Scientist: A phenylalanine sits amid the helices and loops of this site. The target is a putative PIN-family toxin component from Candidatus Amesbacteria, possibly just one domain.

Its sequence is: MARVAIDSNVFVSALLFGGKPSACLKLVYEQEIIGITSDPVISETLDVLAKKFKFAIGQLEETRKLIEKNFIKVYPSITLNVSRDPDDNRILETALAGKCEFIITGDTDLLTLKKFKSILILTPSDFLKPLTDTA

The starting nanobody is: EVQLVESGGGQVETGGSLRLSCQASGSTSDIEGMAWFRQRPGKEREFVATISFDDDRTTYGSSVKGRFTISRDNAKSTVYLQMNSLKPEDTAVYYCYAKLEDSESWGQGTQVTVSS

Here is the predicted structure of the unmutated complex.
């Protein structure tokens, strides 16, 4: 089973708008792939929902529980400085600690790396292509 | 590219109701979901409601939950915002928003004014 780290922007898009980001989360919920996350990624996700989308405290708690129920939380011990954006480094650290094969993100800065060590960096659409093409 | 046209704005008394519509045109098959935002006088644009096109799941900002309902025509890329129990604080320009995989689109906005 593939091990994937999901970036905060994909969580936010899935929770609010559905689409390909939501399809990626569904694979984790249905245990077809192994979702890997960390406290920094969860915190960034909740911060966006609170500040930009005005989620109430109860909604934030429900979101946290949903993620923690379905994802394996890792605790990275290595601090990276690959990207100038600290949040981008947090998802890279998470994927390394979780021994992930993929990072799923909408962030163009991360996507331009294409690969970090042996970890492929893909959009939700690109991650899903083999699944939708073989249907 | 997707173009969004809002309609249904206007003036209404406190406690009244209005229904906003947003018609999407262009590459509408690429839309993942649609939303309403608003900009109250002197405030930043804020989230109101969203609807996901894959399962019609809805989410609301805390200030409108229970009073506003977002919905869509199942066969079309048209969304509605039913606004009930309107308050003067709901006075704002309401913007339609569409999220696509790689981009987003905004309408030009429609004015809603709630008088005392």
């Amino acid at each position: 089973m593939a091990r994937v780290a999901i970036d905060s922007n994909v969580f936010v898009s899935a929770l609010l708008f559905g689409g390909k980001p939501s399809a990626c989360l569904k694979l984790v919920y249905e245990q077809e792939i192994i979702g890997i996350t960390s406290d920094p990624v969860i915190s960034e996700t909740l911060d966006v929902l609170a500040k930009k989308f005005k989620f109430a405290i109860g909604q934030l708690e429900e979101t946290r529980k949903l993620i923690e129920k379905n994802f394996i939380k890792v605790y990275p011990s290595i601090t990276l400085n690959v990207s100038r954006d600290p949040d981008d480094n947090r998802i890279l650290e998470t994927a390394l600690a979780g021994k992930c094969e993929f990072i799923i993100t909408g962030d163009t800065d991360l996507l331009t790396l294409k690969k970090f060590k042996s970890i492929l960096i893909l959009t939700p659409s690109d991650f899903l292509k083999p699944l939708t093409d073989t249907a | 590219e997707v173009q969004l046209v809002e309609s249904g704005g206007g003036q209404v008394e406190t406690g009244g109701s209005l229904r906003l519509s947003c018609q999407a045109s262009g590459s509408t098959s690429d839309i993942e979901g649609m939303a309403w935002f608003r900009q109250r006088p002197g405030k930043e644009r804020e989230f109101v409601a969203t609807i996901s096109f894959d399962d019609d799941r809805t989410t609301y900002g805390s200030s409108v939950k229970g009073r506003f309902t977002i919905s869509r025509d199942n066969a079309k890329s048209t969304v509605y915002l039913q606004m009930n129990s309107l308050k003067p604080e709901d006075t704002a320009v309401y913007y339609c928003y569409a999220k696509l995989e790689d981009s987003e689109s905004w309408g030009q906005g429609t004015q809603v004014t709630v008088s005392s």

Colleague: That is target Phe17. We number each chain sequentially, without an antibody scheme. All structures and binding changes here are computed, not measured. Each variant is compared with the parent, the best design so far.

Scientist: Take isoleucine in place of the binder's Ser52 and phenylalanine in place of Thr59, both in CDR2. The serine grazes target Phe17 and Gly18; the threonine rests on Leu16 and Phe55. Is this a stronger predicted binder?

Colleague: No, far weaker. Both new side chains meet target Leu15, and Ile52 touches Gly18, but binder Thr50 loses Phe17. The added bulk may displace CDR2.

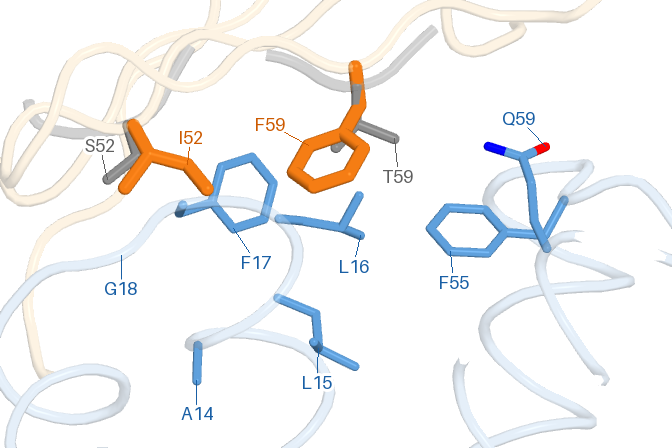
Isoleucine replacing Ser52 and phenylalanine replacing Thr59 near target Leu15 to Gly18, with old side chains gray, new ones orange and target residues blue. Dashes in these pictures mark polar contacts in a single prediction; some don't hold up in repeat predictions, and the text doesn't count them.

Scientist: Try leucine in place of Phe53, and tyrosines in place of Asp54 and CDR3's Lys99. Binder Phe53 brushes target Phe17, Lys99 packs against it, and Asp54 touches Gly18 and hydrogen-bonds to Gly19's backbone. Does that favour binding?

Colleague: The prediction disfavours it. Tyr99 reaches target Ser13 and Phe17, but Leu53 makes no lasting contact, and Tyr54 merely rests on Gly19. The lost hydrogen bond may matter.

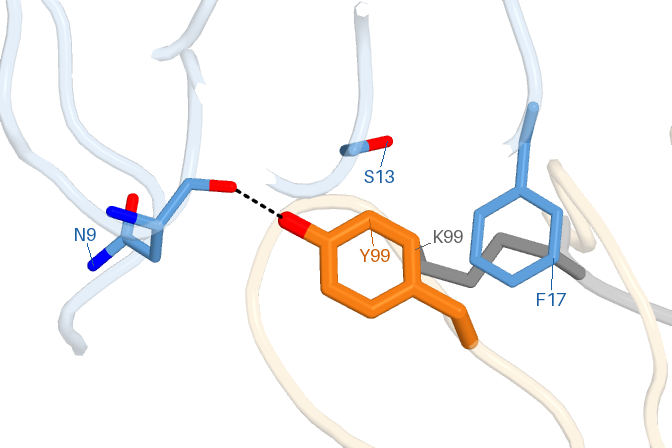
Tyrosine replacing Lys99, with target Asn9, Ser13 and Phe17.

Scientist: Consider aspartate in place of CDR1's Glu32, isoleucine in place of Thr50 and valine in place of Arg57. Glu32 touches target Gly19. Thr50 contacts Leu16 and Phe17, bonding to Leu16's backbone; Arg57 bonds to the backbone of Ala14 and Leu15. How would you classify this variant?

Colleague: Affinity-reducing, as modelled. The binder shifts, Asp32 keeps target Gly19, Ile50 adds Phe53, and Val57 loses contact. Neither hydrophobic side chain can hydrogen-bond to the backbone, a likely cost.

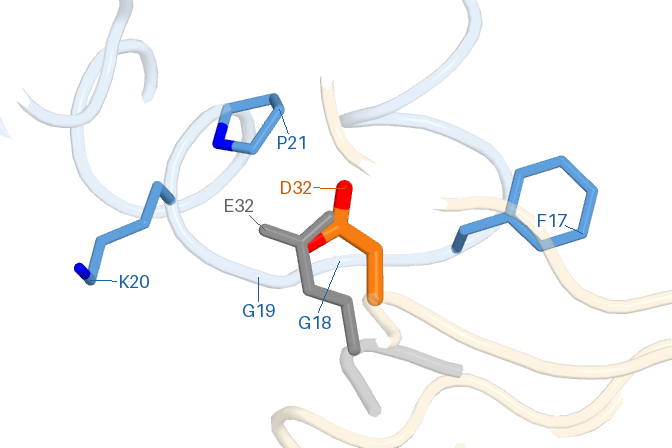
Aspartate replacing Glu32, beside target Phe17 to Pro21.

Scientist: Now serine in place of Asp54, aspartate in place of Lys99 and glycine in place of Ser103. The first two contact the target's Phe17 to Gly19 stretch; Ser103 has no stable partner. Does this hurt binding?

Colleague: No, it is predicted to help, and this becomes the parent. In a shifted pose, Ser54 bonds to the backbone of target Phe17 and Gly19. Asp99 bonds to Ser13 while touching Phe17, and Gly103 grazes Gly106. Short polar groups may fit better, though no single change can take the credit.

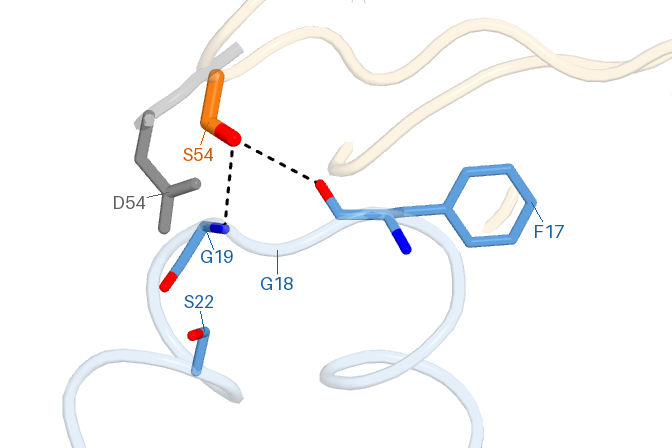
Serine replacing Asp54, with target Phe17, Gly18, Gly19 and Ser22.

Scientist: What about arginine in place of Asp102, whose backbone hydrogen-bonds to target Thr108? Is that stronger than the parent?

Colleague: Yes, it is predicted stronger and is carried forward. Arg102 lies against target Leu111 and Thr123. Its long chain probably covers surface that aspartate cannot reach, and positive charge may suit the nearby target Asp126.

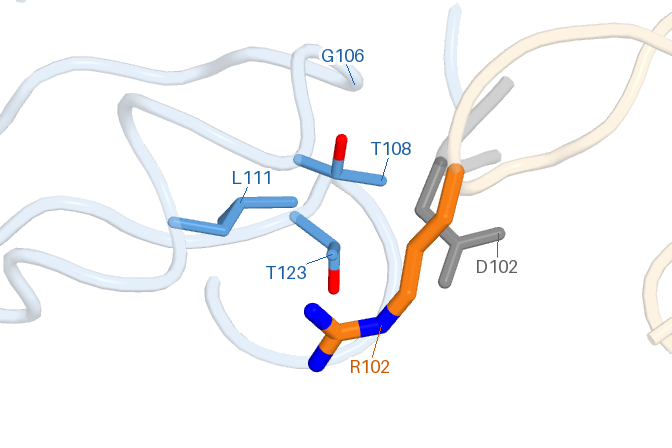
Arginine replacing Asp102, with target Gly106, Thr108, Leu111 and Thr123.

Scientist: Take glutamate in place of Asp30 and tyrosine in place of Glu32. Asp30 has no regular contact, and Glu32 now rests on target Pro21. Is binding favoured or disfavoured?

Colleague: Favoured in the prediction, making this the parent. Tyr32 spans target Ser13, Phe17 and Pro21, and binder Arg102 gains a salt bridge to Asp126. Aromatic rings pack well against proline and phenylalanine. Since Glu30 stays unengaged, tyrosine is the likelier contributor, although the changes come together.

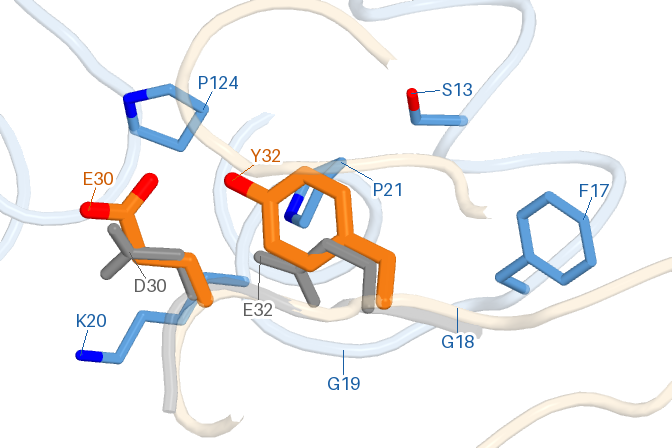
Tyrosine replacing Glu32 and glutamate replacing Asp30, with target Ser13, Phe17 and Pro21.

Scientist: Consider tyrosine in place of Met34, which skims target Phe17, and threonine in place of Arg102, which contacts Thr123 and Asp126. Which affinity class does that fall in?

Colleague: Affinity-reducing, by prediction. Tyr34 still only skims target Phe17, and binder Tyr32 loses it. Thr102 touches target Gly106 and Thr108 but cannot form the salt bridge. Either change could be responsible.

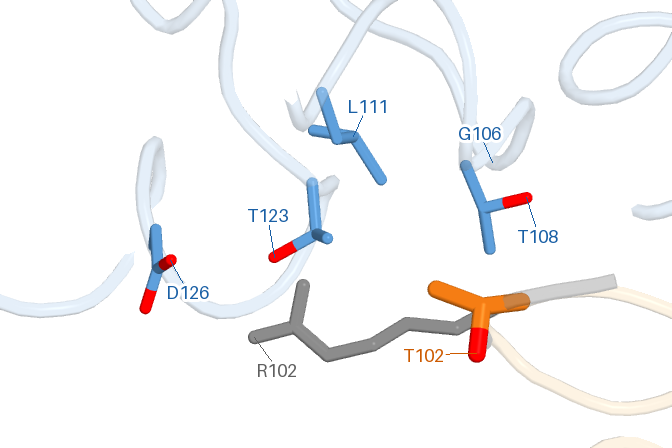
Threonine replacing Arg102, with target Gly106, Thr108, Thr123 and Asp126.

Scientist: Try aspartate in place of Ser52, isoleucine in place of Ser54 and serine in place of Gly103. Both parent serines now bond to target Phe17's backbone, and Gly103 bonds backbone to backbone with Gly106. Does binding suffer?

Colleague: Yes, predicted binding drops sharply. The pose moves, leaving Asp52 on target Gly18, Ile54 on Gly19 and Lys20, and Ser103 unengaged. All three hydrogen bonds disappear, which plausibly explains it.

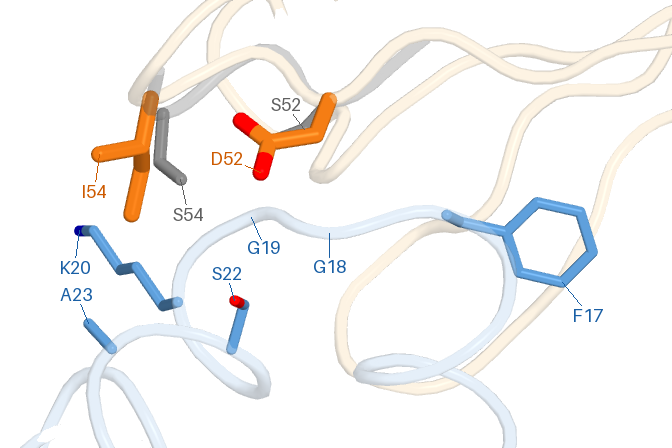
Aspartate replacing Ser52 and isoleucine replacing Ser54 near target Phe17 to Lys20, with the parent laid onto the new pose.

Scientist: And valine in place of Ser52 alone? That serine both touches and bonds to target Phe17. Is the variant stronger?

Colleague: No, it is computed to be much weaker. Val52 touches target Phe17 without the hydrogen bond, and binder Tyr32 loses Ser13 and Phe17. A small hydroxyl-bearing side chain seems important for seating both loops.

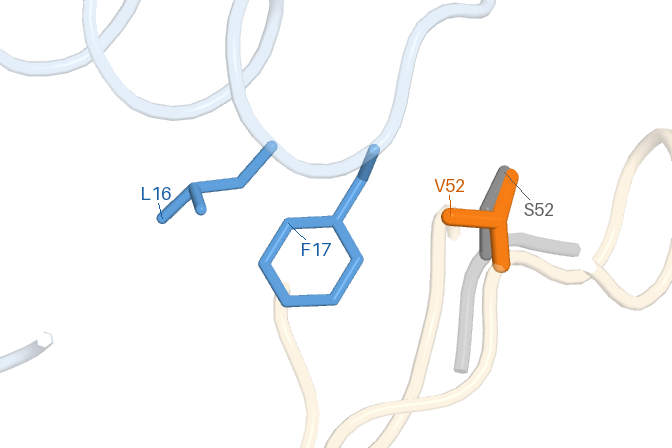
Valine replacing Ser52, with target Leu16 and Phe17.

Scientist: Take leucine in place of Gly33, which just reaches target Phe17, and arginine in place of Glu104, which forms a salt bridge with Lys52. Does this favour binding?

Colleague: It strongly disfavours predicted binding, and no reliable pose emerges. Leucine might crowd target Phe17, while arginine might repel Lys52.

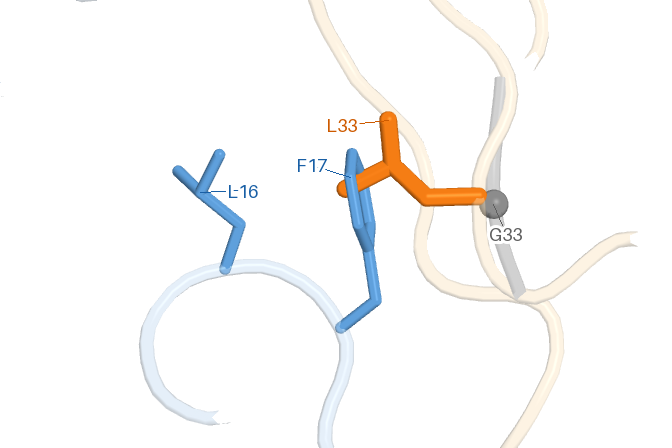
Leucine replacing Gly33 near target Leu16 and Phe17, with the variant laid onto the parent's pose.

Scientist: Consider asparagine in place of Ser54, bonded to target Phe17's backbone, and phenylalanine in place of Arg102, which meets Thr123 and Asp126. Enhancing, reducing or neutral?

Colleague: Predicted to be affinity-reducing. Asn54 rests on target Gly19, and Phe102 on Leu111 and Thr123. That packing apparently cannot repay the lost hydrogen bond and salt bridge.

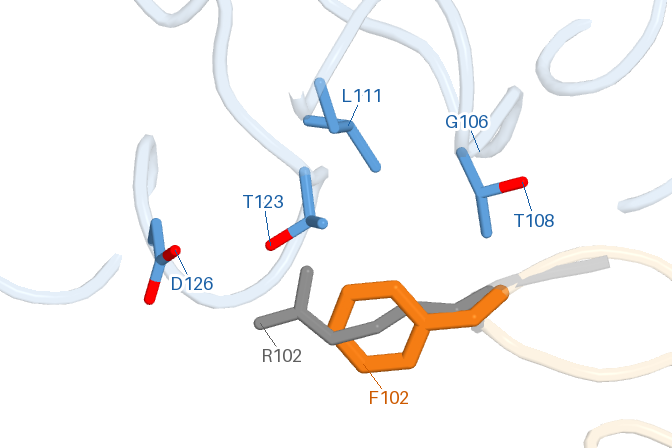
Phenylalanine replacing Arg102, with target Leu111, Thr123 and Asp126.

Scientist: Now isoleucine in place of Tyr32, asparagine in place of Gly33 and glutamate in place of Asp99. All three parent residues touch target Phe17; Tyr32 also covers Ser13 and Pro21, and Asp99 bonds to Ser13. Does that hurt?

Colleague: Yes, severely in the prediction, with no dependable placement of the binder. Reshaping three neighbours of target Phe17 may spoil the fit, but their effects cannot be separated.

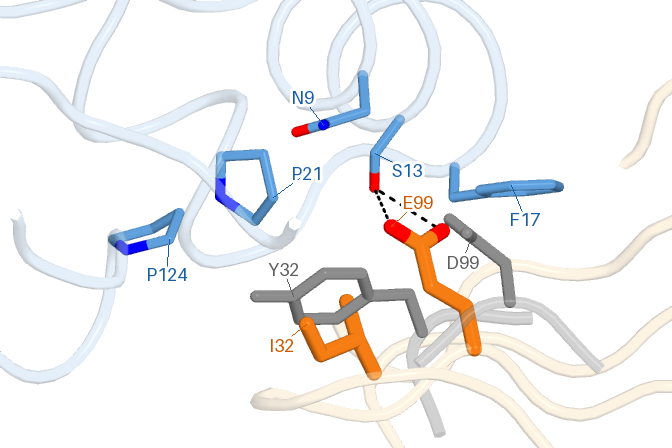
Glutamate replacing Asp99 and isoleucine replacing Tyr32, with target Ser13, Phe17 and Pro21.

Scientist: What about just methionine in place of Tyr32, the ring across target Ser13, Phe17 and Pro21? Is it a stronger binder?

Colleague: No, weaker as modelled. Met32 retains only target Pro21. A flexible hydrophobic chain seems to lack the ring's breadth.

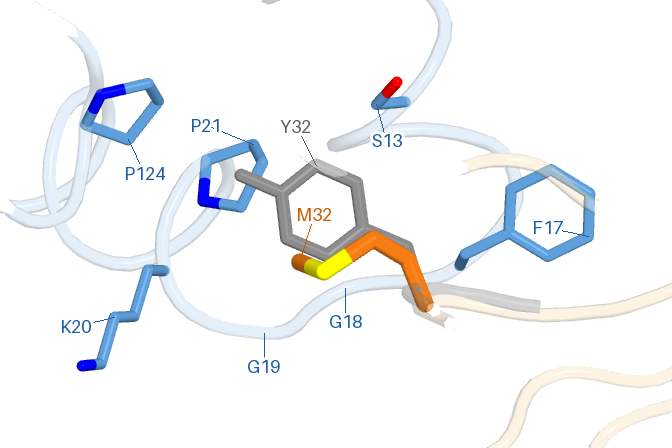
Methionine replacing Tyr32, with target Ser13, Phe17 and Pro21.

Scientist: And does arginine in place of Tyr32, at that same patch, favour binding or disfavour it?

Colleague: The prediction disfavours it. Arg32 also keeps only target Pro21, suggesting that length cannot substitute for an aromatic face.

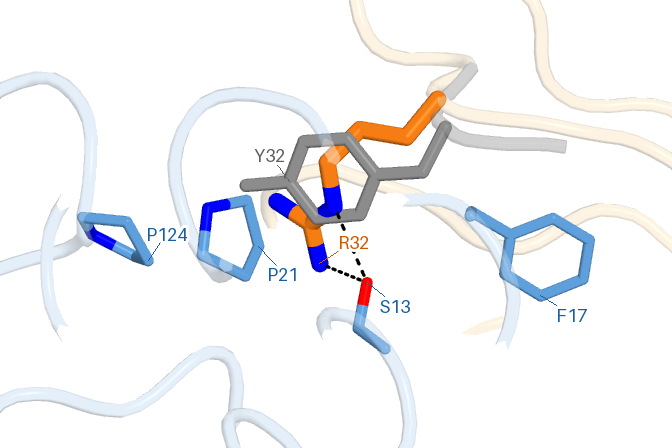
Arginine replacing Tyr32, with target Ser13, Phe17, Pro21 and Pro124.

Scientist: How would you classify serine in place of Gly33, with its faint contact to target Phe17?

Colleague: Strongly affinity-reducing in the prediction, again without a trustworthy pose. Contacts don't explain it. There may be no room for a side chain, or CDR1 may need a backbone shape that glycine allows. Either fits the leucine and asparagine variants too.

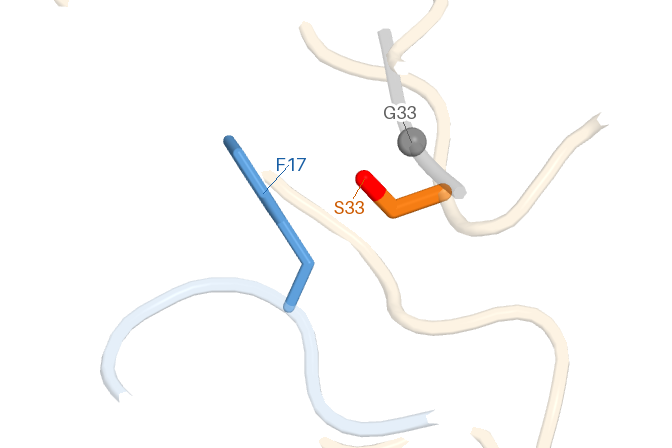
Serine replacing Gly33, beside target Phe17.

Scientist: Try isoleucine in place of Met34, tyrosine in place of Asp99 and aspartate in place of Glu104. Met34 brushes target Phe17, Asp99 contacts Phe17 and Ser13, and Glu104 pairs with Lys52. Is binding hurt?

Colleague: Yes, predicted binding falls steeply. Tyr99 lies against target Phe17 and Phe53 but forfeits the Ser13 bond. Ile34 and Asp104 make no lasting contact. Aspartate keeps glutamate's charge, yet may be too short for the salt bridge.

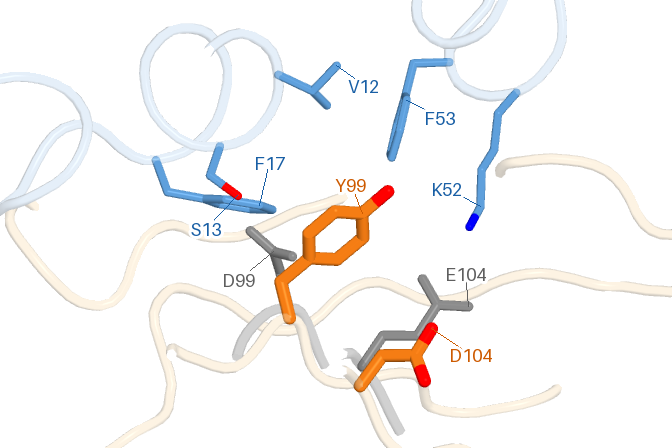
Tyrosine replacing Asp99 and aspartate replacing Glu104, with target Ser13, Phe17, Lys52 and Phe53.

Scientist: Take phenylalanine in place of Ser52, bonded to target Phe17's backbone, and tyrosine in place of Arg102, which meets Thr123 and Asp126. Is this stronger?

Colleague: No, it is predicted far weaker. Phe52 touches target Leu16 and Phe17, and Tyr102 covers Thr108, Leu111 and Thr123. The hydrogen bond and salt bridge vanish, and binder Tyr32 loses Ser13 and Phe17. The resemblance to the valine variant suggests position 52 bears much of the cost.

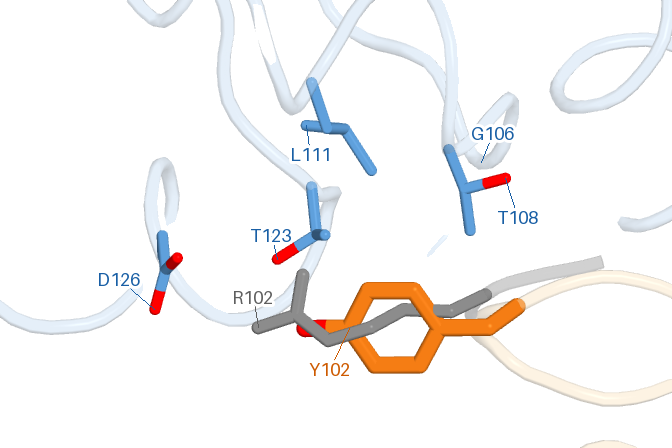
Tyrosine replacing Arg102, with target Thr108, Leu111, Thr123 and Asp126.

Scientist: Which design is best overall?

Colleague: The parent carrying Glu30, Tyr32, Ser54, Asp99, Arg102 and Gly103. It is predicted to bind far better than the start, with a confidently modelled interface.

Its sequence is: EVQLVESGGGQVETGGSLRLSCQASGSTSEIYGMAWFRQRPGKEREFVATISFSDDRTTYGSSVKGRFTISRDNAKSTVYLQMNSLKPEDTAVYYCYADLERGESWGQGTQVTVSS

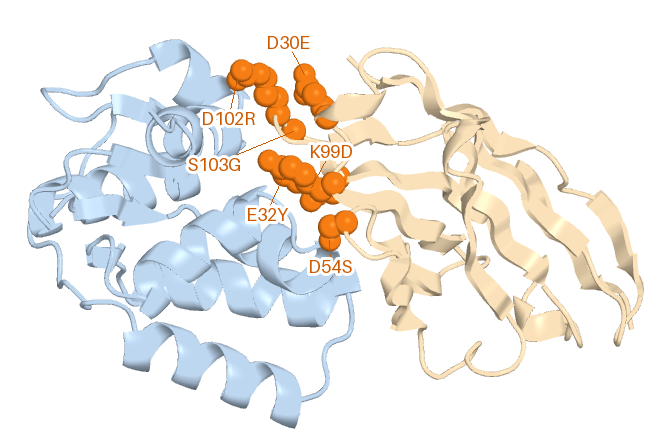
The final complex, with the target pale blue, the binder pale orange and side chains differing from the start as orange spheres.

Scientist: So what does this target want from a binder?

Colleague: The predictions favour a close fit around target Phe17. That means an aromatic Tyr32 reaching across to Pro21, glycine at 33, small Ser52 and Ser54 bonding to Phe17's backbone, and a short Asp99 bonding to Ser13. Binder Arg57 holds the neighbouring backbone, while framework Phe37 and Phe47 cover target Phe53.

In CDR3 they favour long, complementary charges, with Arg102 facing target Asp126 and Glu104 facing Lys52. Binder Glu101 bonds to target Thr123 and Ser125, and Gly103 to Gly106. The evidence is clearest at binder positions 32, 33, 52 and 102, where single changes isolate an effect. The predictions argue against any side chain at 33, replacing the serine at 52, removing the ring at 32, and trading hydrogen bonds or salt bridges for hydrophobic bulk.